Scientist: The target is a Spore coat protein U/FanG domain-containing protein from Sphingomonas, possibly just one domain of it.

Its sequence is: MSCCAQSWELPMAINNMRVQFALASALGLTAFVGLPASAQSTGTTIAANAEVTESCVVTSTALQFGGADVTDGAAHAGTGGLDVMCTSGTAWTATADVGTGANATMALRGMTSTGGGGQKLNYVLYNDNTTTSPWGDGTAGSSPITGTGTGVVVPIVLAGSIPLGQTNAPAGTYADVVQVTVNY

The starting design, a 94-residue minibinder, is: MSMEAMLLIARSMKVVELALENEKKKGAEALFLREVYIQALRPYLEELEEYFPEPAREMLSLIDRYSKSSPDSPENVEILKKIYEKLEYLRDNG

Backbone model:
Amino acid sequence: MSCCAQSWELPMAINNMRVQFALASALGLTAFVGLPASAQSTGTTIAANAEVTESCVVTSTALQFGGADVTDGAAHAGTGGLDVMCTSGTAWTATADVGTGANATMALRGMTSTGGGGQKLNYVLYNDNTTTSPWGDGTAGSSPITGTGTGVVVPIVLAGSIPLGQTNAPAGTYADVVQVTVNY
Amino acid sequence: MSMEAMLLIARSMKVVELALENEKKKGAEALFLREVYIQALRPYLEELEEYFPEPAREMLSLIDRYSKSSPDSPENVEILKKIYEKLEYLRDNG
Repeated sequence: MSCCAQSWELPMAINNMRVQFALASALGLTAFVGLPASAQSTGTTIAANAEVTESCVVTSTALQFGGADVTDGAAHAGTGGLDVMCTSGTAWTATADVGTGANATMALRGMTSTGGGGQKLNYVLYNDNTTTSPWGDGTAGSSPITGTGTGVVVPIVLAGSIPLGQTNAPAGTYADVVQVTVNY
Repeated sequence: MSMEAMLLIARSMKVVELALENEKKKGAEALFLREVYIQALRPYLEELEEYFPEPAREMLSLIDRYSKSSPDSPENVEILKKIYEKLEYLRDNG
């Protein structure tokens, strides 16, 4: 072992961090060369672990019909919105209930007069962007809205219709509440 | 850009996409959905005016032209494409 001089001069752990101290002086204090630049190292790894859970957030904008002349012989369009944000790749289903109108069905919901008289104005809430299926839970001819999360907000346009011929509805304001459930 | 403005742009772009697809159709459903999309888009663009006044006014003018146009007019698709391009620009550069 040609490096025997090293073994009796460097006992301290801190000296492992720096090679130092063999400089010439008037005595010709000789730095030794031929170090085994055998850098010794030891290493290990740490694992990092996480789980991303599936999650969805939903908000809505009201279904608005505006003013409707129930005597004009026409149906009246209404629009609303549903914003869905789910974690990327998360399949989701949005269902709607019948709302609060008496005798409401998925095919024909009812708004109630806000004036407290119990008068009704029927309306249809469609599935997504069609007029062929009511939005609901898959029963009574209804269909849910479905999608797959993208990690960003996905806006959905909701359509509604006030059917023509409801001339018995007195003037006033009408409202309903439809419960929306997003399953994922 | 603010979260509110990003949502308004995303909602507006979705409405225009649906309106463009609806322009390929004929009949009573297409006429009904045309009115749905005009009604949906106008309020979003009105709110968007608080963030991007001049582009929003231009798009509101375009949607007003669209609403007054005959359903059979060949310019309908071009109007909607212009609105979409303006929204795309705002999304990417706002």

Where does it sit?

Colleague: Its first two helices lie against target strands bearing Ala77, Thr79, Asp83, Pro155 and Val157, and a loop carrying Asn129 and Thr131. All the structures and effects on binding here are computed predictions, not measurements.

Scientist: What does R11L do in the binder's first helix?

Colleague: It is predicted to be severely damaging. Binder Arg11 forms a salt bridge with target Asp83, and with leucine the candidate cannot be placed reliably on the target. The charge pair probably anchors this helix, so Arg11 stays.

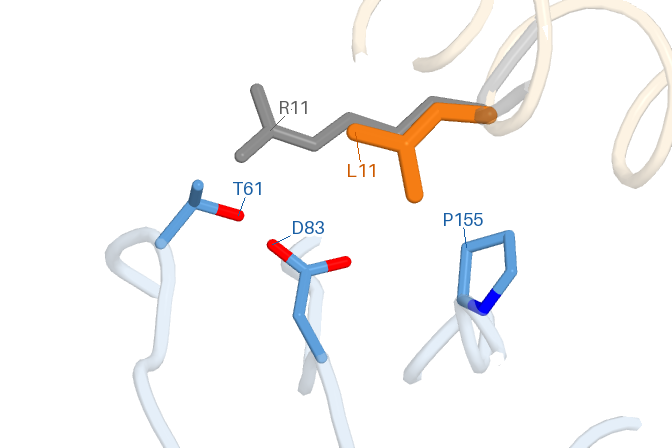
R11L laid onto the earlier pose near target Thr61, Asp83 and Pro155, with the old side chain gray, the new one orange and target residues blue. Only one of the repeated predictions is pictured each time, with dashes for its possible hydrogen bonds; the text follows the consensus of the predictions, so the two can differ.

Scientist: And A10V, next door?

Colleague: That is predicted to be tolerated, with no real gain. Binder Ala10 only grazes target Pro155, whereas the larger valine rests against it. The added contact seems to count for little, and the starting design remains the current lead.

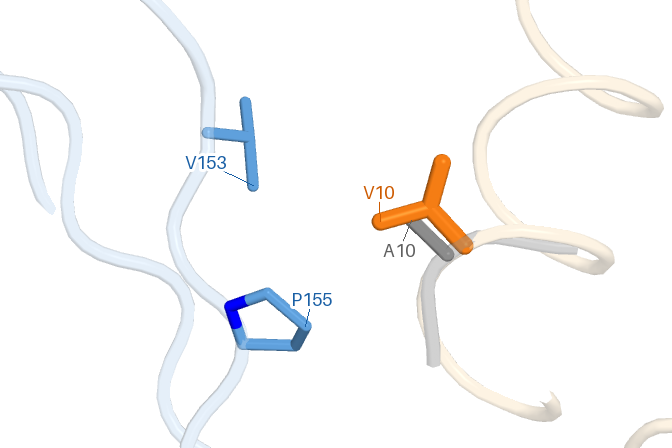
A10V beside target Val153 and Pro155.

Scientist: What about Q39S, in the second helix?

Colleague: The prediction is that it is damaging. Binder Gln39 lies against target Ala77, while the serine candidate has no dependable pose. Serine may be too short to reach the strand, and it is not kept.

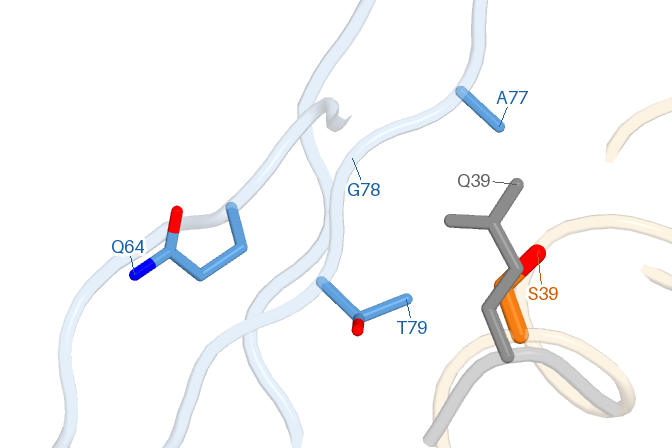
Q39S with target Gln64, Ala77, Gly78 and Thr79.

Scientist: How does L31D fare on that helix?

Colleague: It is predicted to be advantageous and becomes the current lead. Neither leucine nor aspartate holds a contact with the target, but binder Gln39 gains a hydrogen bond to the backbone of target Ala77. The benefit may be indirect, perhaps through a small shift in how the helix sits.

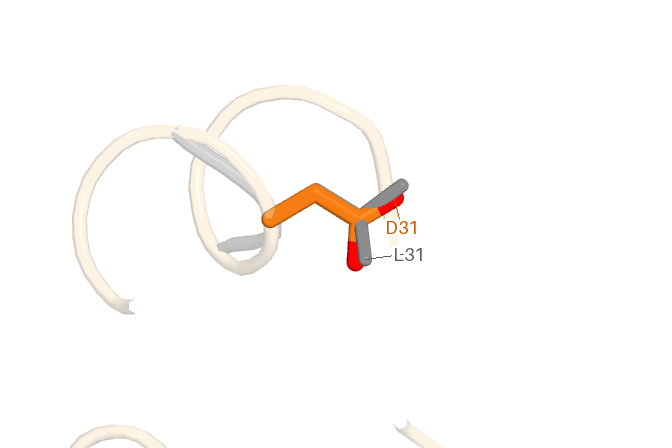
L31D, with no target residue close enough to draw.

Scientist: With Asp31 in the binder, what comes of Q39K?

Colleague: This substitution is predicted to be strongly advantageous. Glutamine rests on target Ala77 and hydrogen-bonds to its backbone; lysine bonds to the backbones of both Ala77 and target Phe65. Its long, flexible chain ends in an amine suited to carbonyl oxygens, so reach could explain the order of serine, glutamine and lysine. The current lead is now L31D/Q39K.

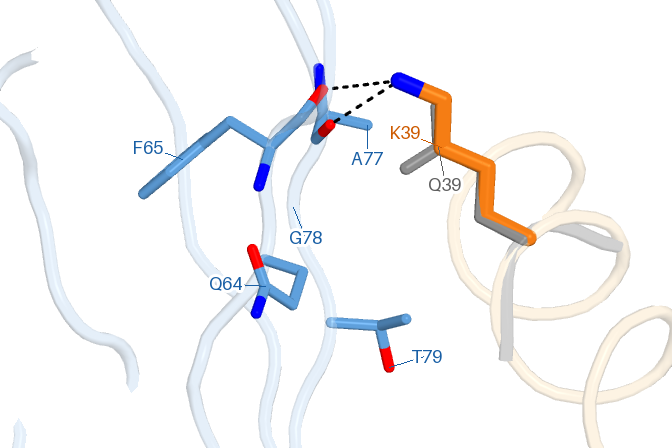
Q39K among target Gln64, Phe65, Ala77, Gly78 and Thr79.

Scientist: Back in the first helix, what about A10L?

Colleague: Leucine is predicted to be tolerated, leaving things about level. Alanine brushes target Pro155, and leucine brushes Val153 as well, without settling against either. Alanine stays.

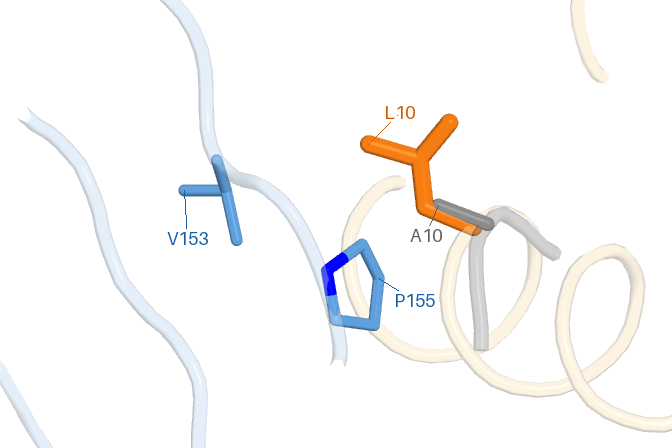
A10L near target Val153 and Pro155.

Scientist: And S67A, in the third helix?

Colleague: It comes out neutral in the prediction and is not adopted. Neither serine nor alanine stays in touch with the target, so the hydroxyl appears to add nothing to the interface.

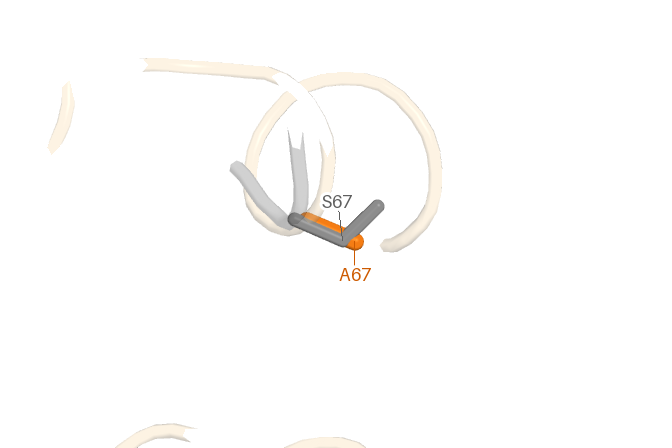
S67A, with no target residue within drawing range.

Scientist: E35K reverses a charge on the second helix. What follows?

Colleague: The reversal is predicted to be tolerated. Binder Glu35 leans on target Ala77, which lysine only skims. Neither that contact nor the sign of the charge seems decisive, and the current lead keeps glutamate.

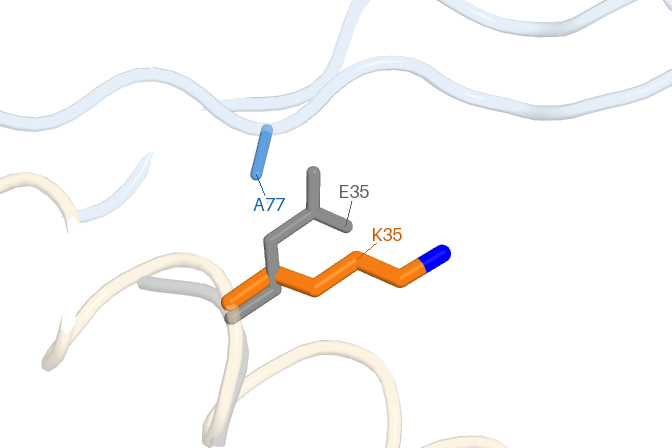
E35K next to target Ala77.

Scientist: What happens with L33A, on the same helix?

Colleague: It is predicted to be damaging. Binder Leu33 sits against target Asn129, whereas alanine just grazes Thr131 in that loop. Binder Glu29 also loses its hydrogen bonds to Thr131, and binder Lys14 comes off target Pro155. New contacts, from binder Phe32 to target Ala75 and His76 and from binder Lys39 to target Ala77, do not compensate. Leucine's bulk probably helps seat the binder against the loop, and it is retained.

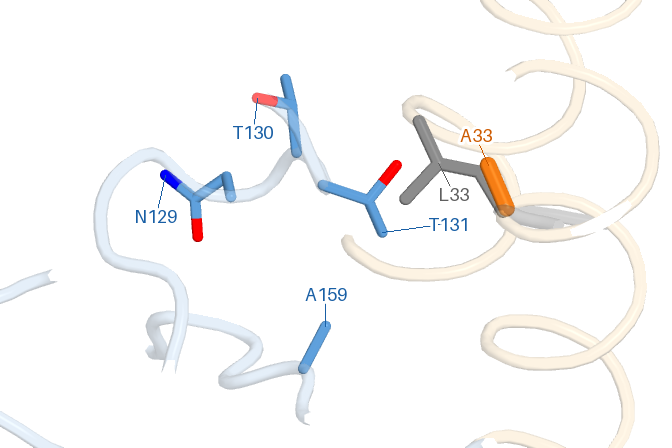
L33A with target Asn129, Thr130, Thr131 and Ala159.

Scientist: And P43R, farther along the second helix?

Colleague: That candidate is predicted to be advantageous. Binder Pro43 has no lasting contact, but arginine lies along target Thr61 and Gln64 and hydrogen-bonds to the backbones of target Ala62 and Thr79. As at binder position 39, a long hydrogen-bond donor seems to suit exposed backbone, though removing proline from a helix may also help. The current lead becomes L31D/Q39K/P43R.

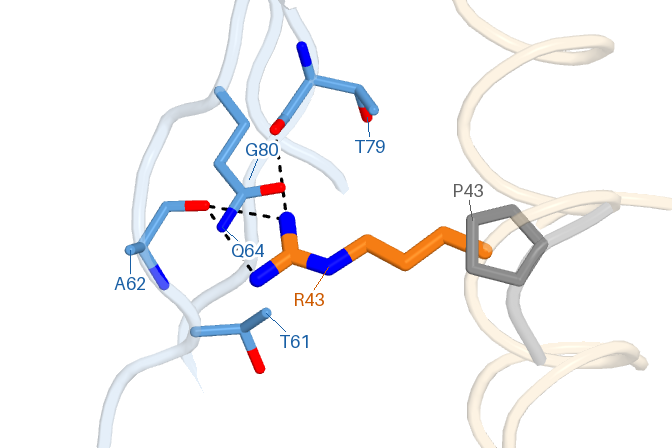
P43R among target Thr61, Ala62, Gln64, Thr79 and Gly80.

Scientist: What does A40H do, one turn back?

Colleague: Histidine is predicted to be severely damaging. Binder Ala40 fits against target Thr79. Histidine keeps that contact, reaches target Val157 and hydrogen-bonds to the backbones of target Gly80 and Leu158, but binder Tyr37 loses its hold on Val157. The ring may crowd a close-fitting spot, and burying its polar atoms may cost more than the bonds repay. Alanine remains.

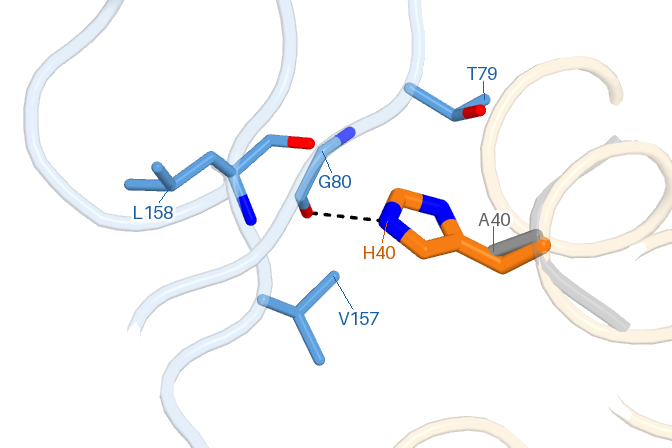
A40H with target Thr79, Gly80, Val157 and Leu158.

Scientist: How does A10L fare now that the binder has Arg43?

Colleague: Again it is predicted to be tolerated, without benefit. Both side chains merely skim target Pro155. Binder Leu33 loses its contact with target Asn129 at no evident cost, which suggests that this contact alone does not explain L33A. The current lead is unchanged.

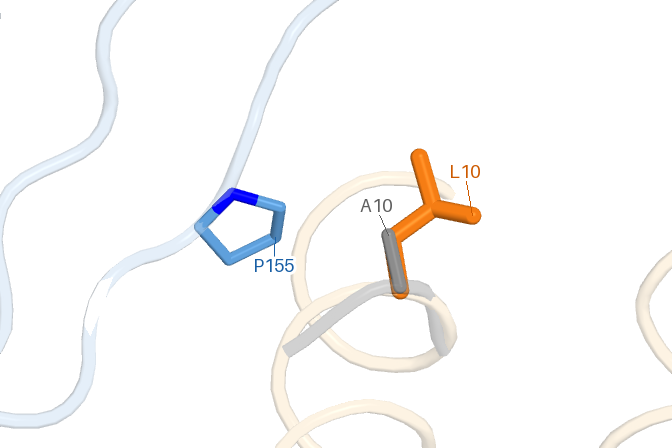
A10L beside target Pro155.

Scientist: What about F32Y, in the second helix?

Colleague: The added hydroxyl is predicted to be damaging. Binder Phe32 nestles among target Ala77, Tyr126, Thr131 and Ser161. Tyrosine trades Ser161 for target Ala159 and hydrogen-bonds to the backbone of target Gly160. Accommodating a polar group may shift the ring or cost too much in lost hydration, so phenylalanine stays.

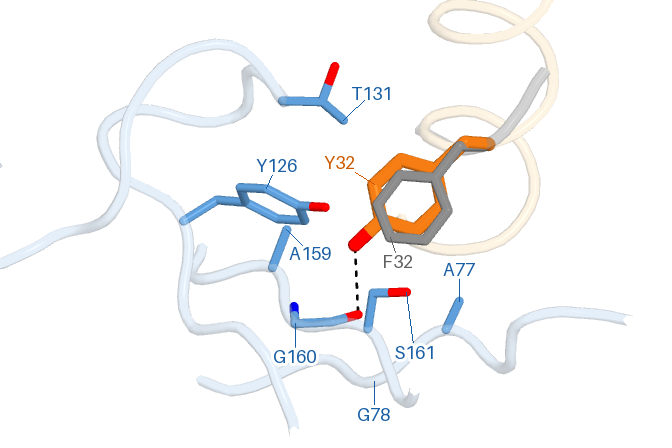
F32Y among target Ala77, Gly78, Tyr126, Thr131, Ala159, Gly160 and Ser161.

Scientist: And F52A, in a binder loop?

Colleague: It is predicted to be tolerated, but is not carried forward. Neither residue engages the target steadily. That does not tell us whether the ring matters for the binder's own stability.

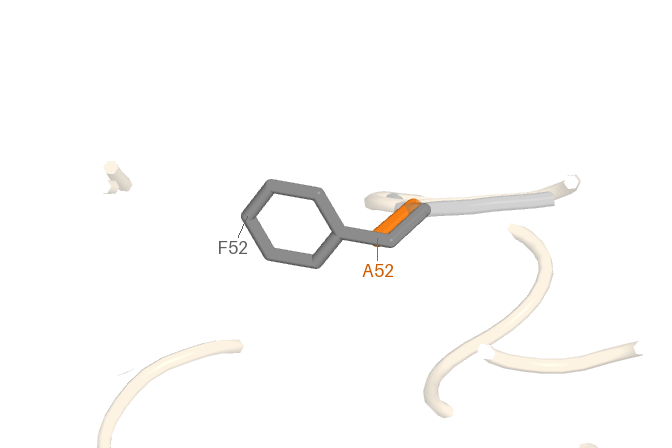
F52A, with no target residue near enough to show.

Scientist: What does S67A do on the current lead?

Colleague: As before, the predicted effect is neutral. This third-helix position has no persistent target contact with either side chain, and serine is kept.

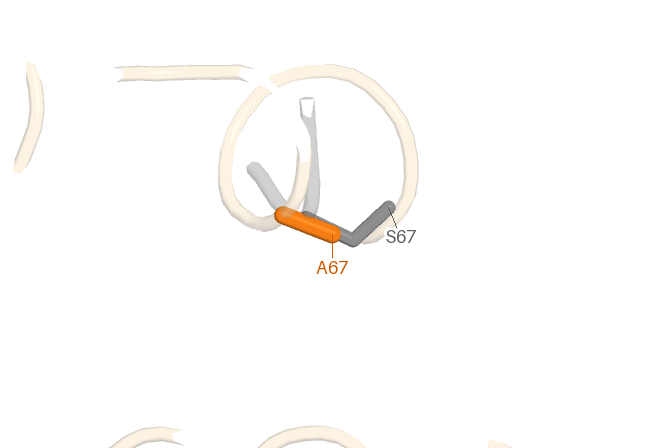
S67A, with no target residue close enough to appear.

Scientist: And the loop substitution S73D?

Colleague: Aspartate is predicted to be tolerated, with no advantage, and is not adopted. Like serine, it forms no stable target contact. Binder Arg43 stops resting on target Gln64, apparently a dispensable contact.

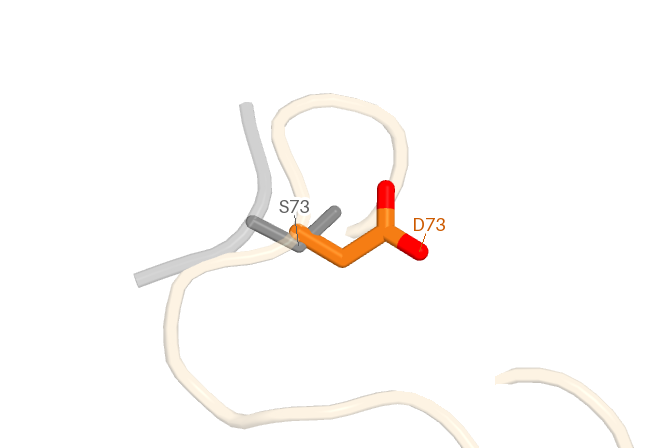
S73D, with no target residue in drawing range.

Scientist: Which design comes out best overall?

Colleague: L31D/Q39K/P43R, which is predicted to be far better than the start and has a confidently modelled interface.

Its sequence is: MSMEAMLLIARSMKVVELALENEKKKGAEADFLREVYIKALRRYLEELEEYFPEPAREMLSLIDRYSKSSPDSPENVEILKKIYEKLEYLRDNG

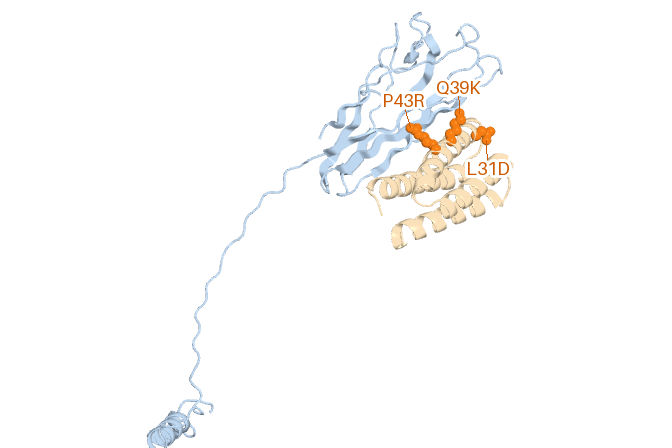
The whole final complex, with the target pale blue, the binder pale orange and the L31D/Q39K/P43R side chains as orange spheres.

Scientist: So what does this target want from a binder?

Colleague: On the binder's first helix, the predictions favor Arg11 paired with target Asp83. On the second, they favor long, positively charged donors that reach target backbone, Lys39 and Arg43, along with a nonpolar ring at 32, leucine's bulk at 33 and a small residue at 40. Binder Asp31 seems to help indirectly. Binder Lys14, Leu18, Glu29, Val36 and Tyr37 also line the interface, though no candidate tests them.

The substitutions at binder positions 10, 35, 52, 67 and 73 make little predicted difference. The predictions argue against losing the salt bridge, shortening binder residues 33 or 39, and placing tyrosine at 32 or histidine at 40, even though each of those rings adds hydrogen bonding.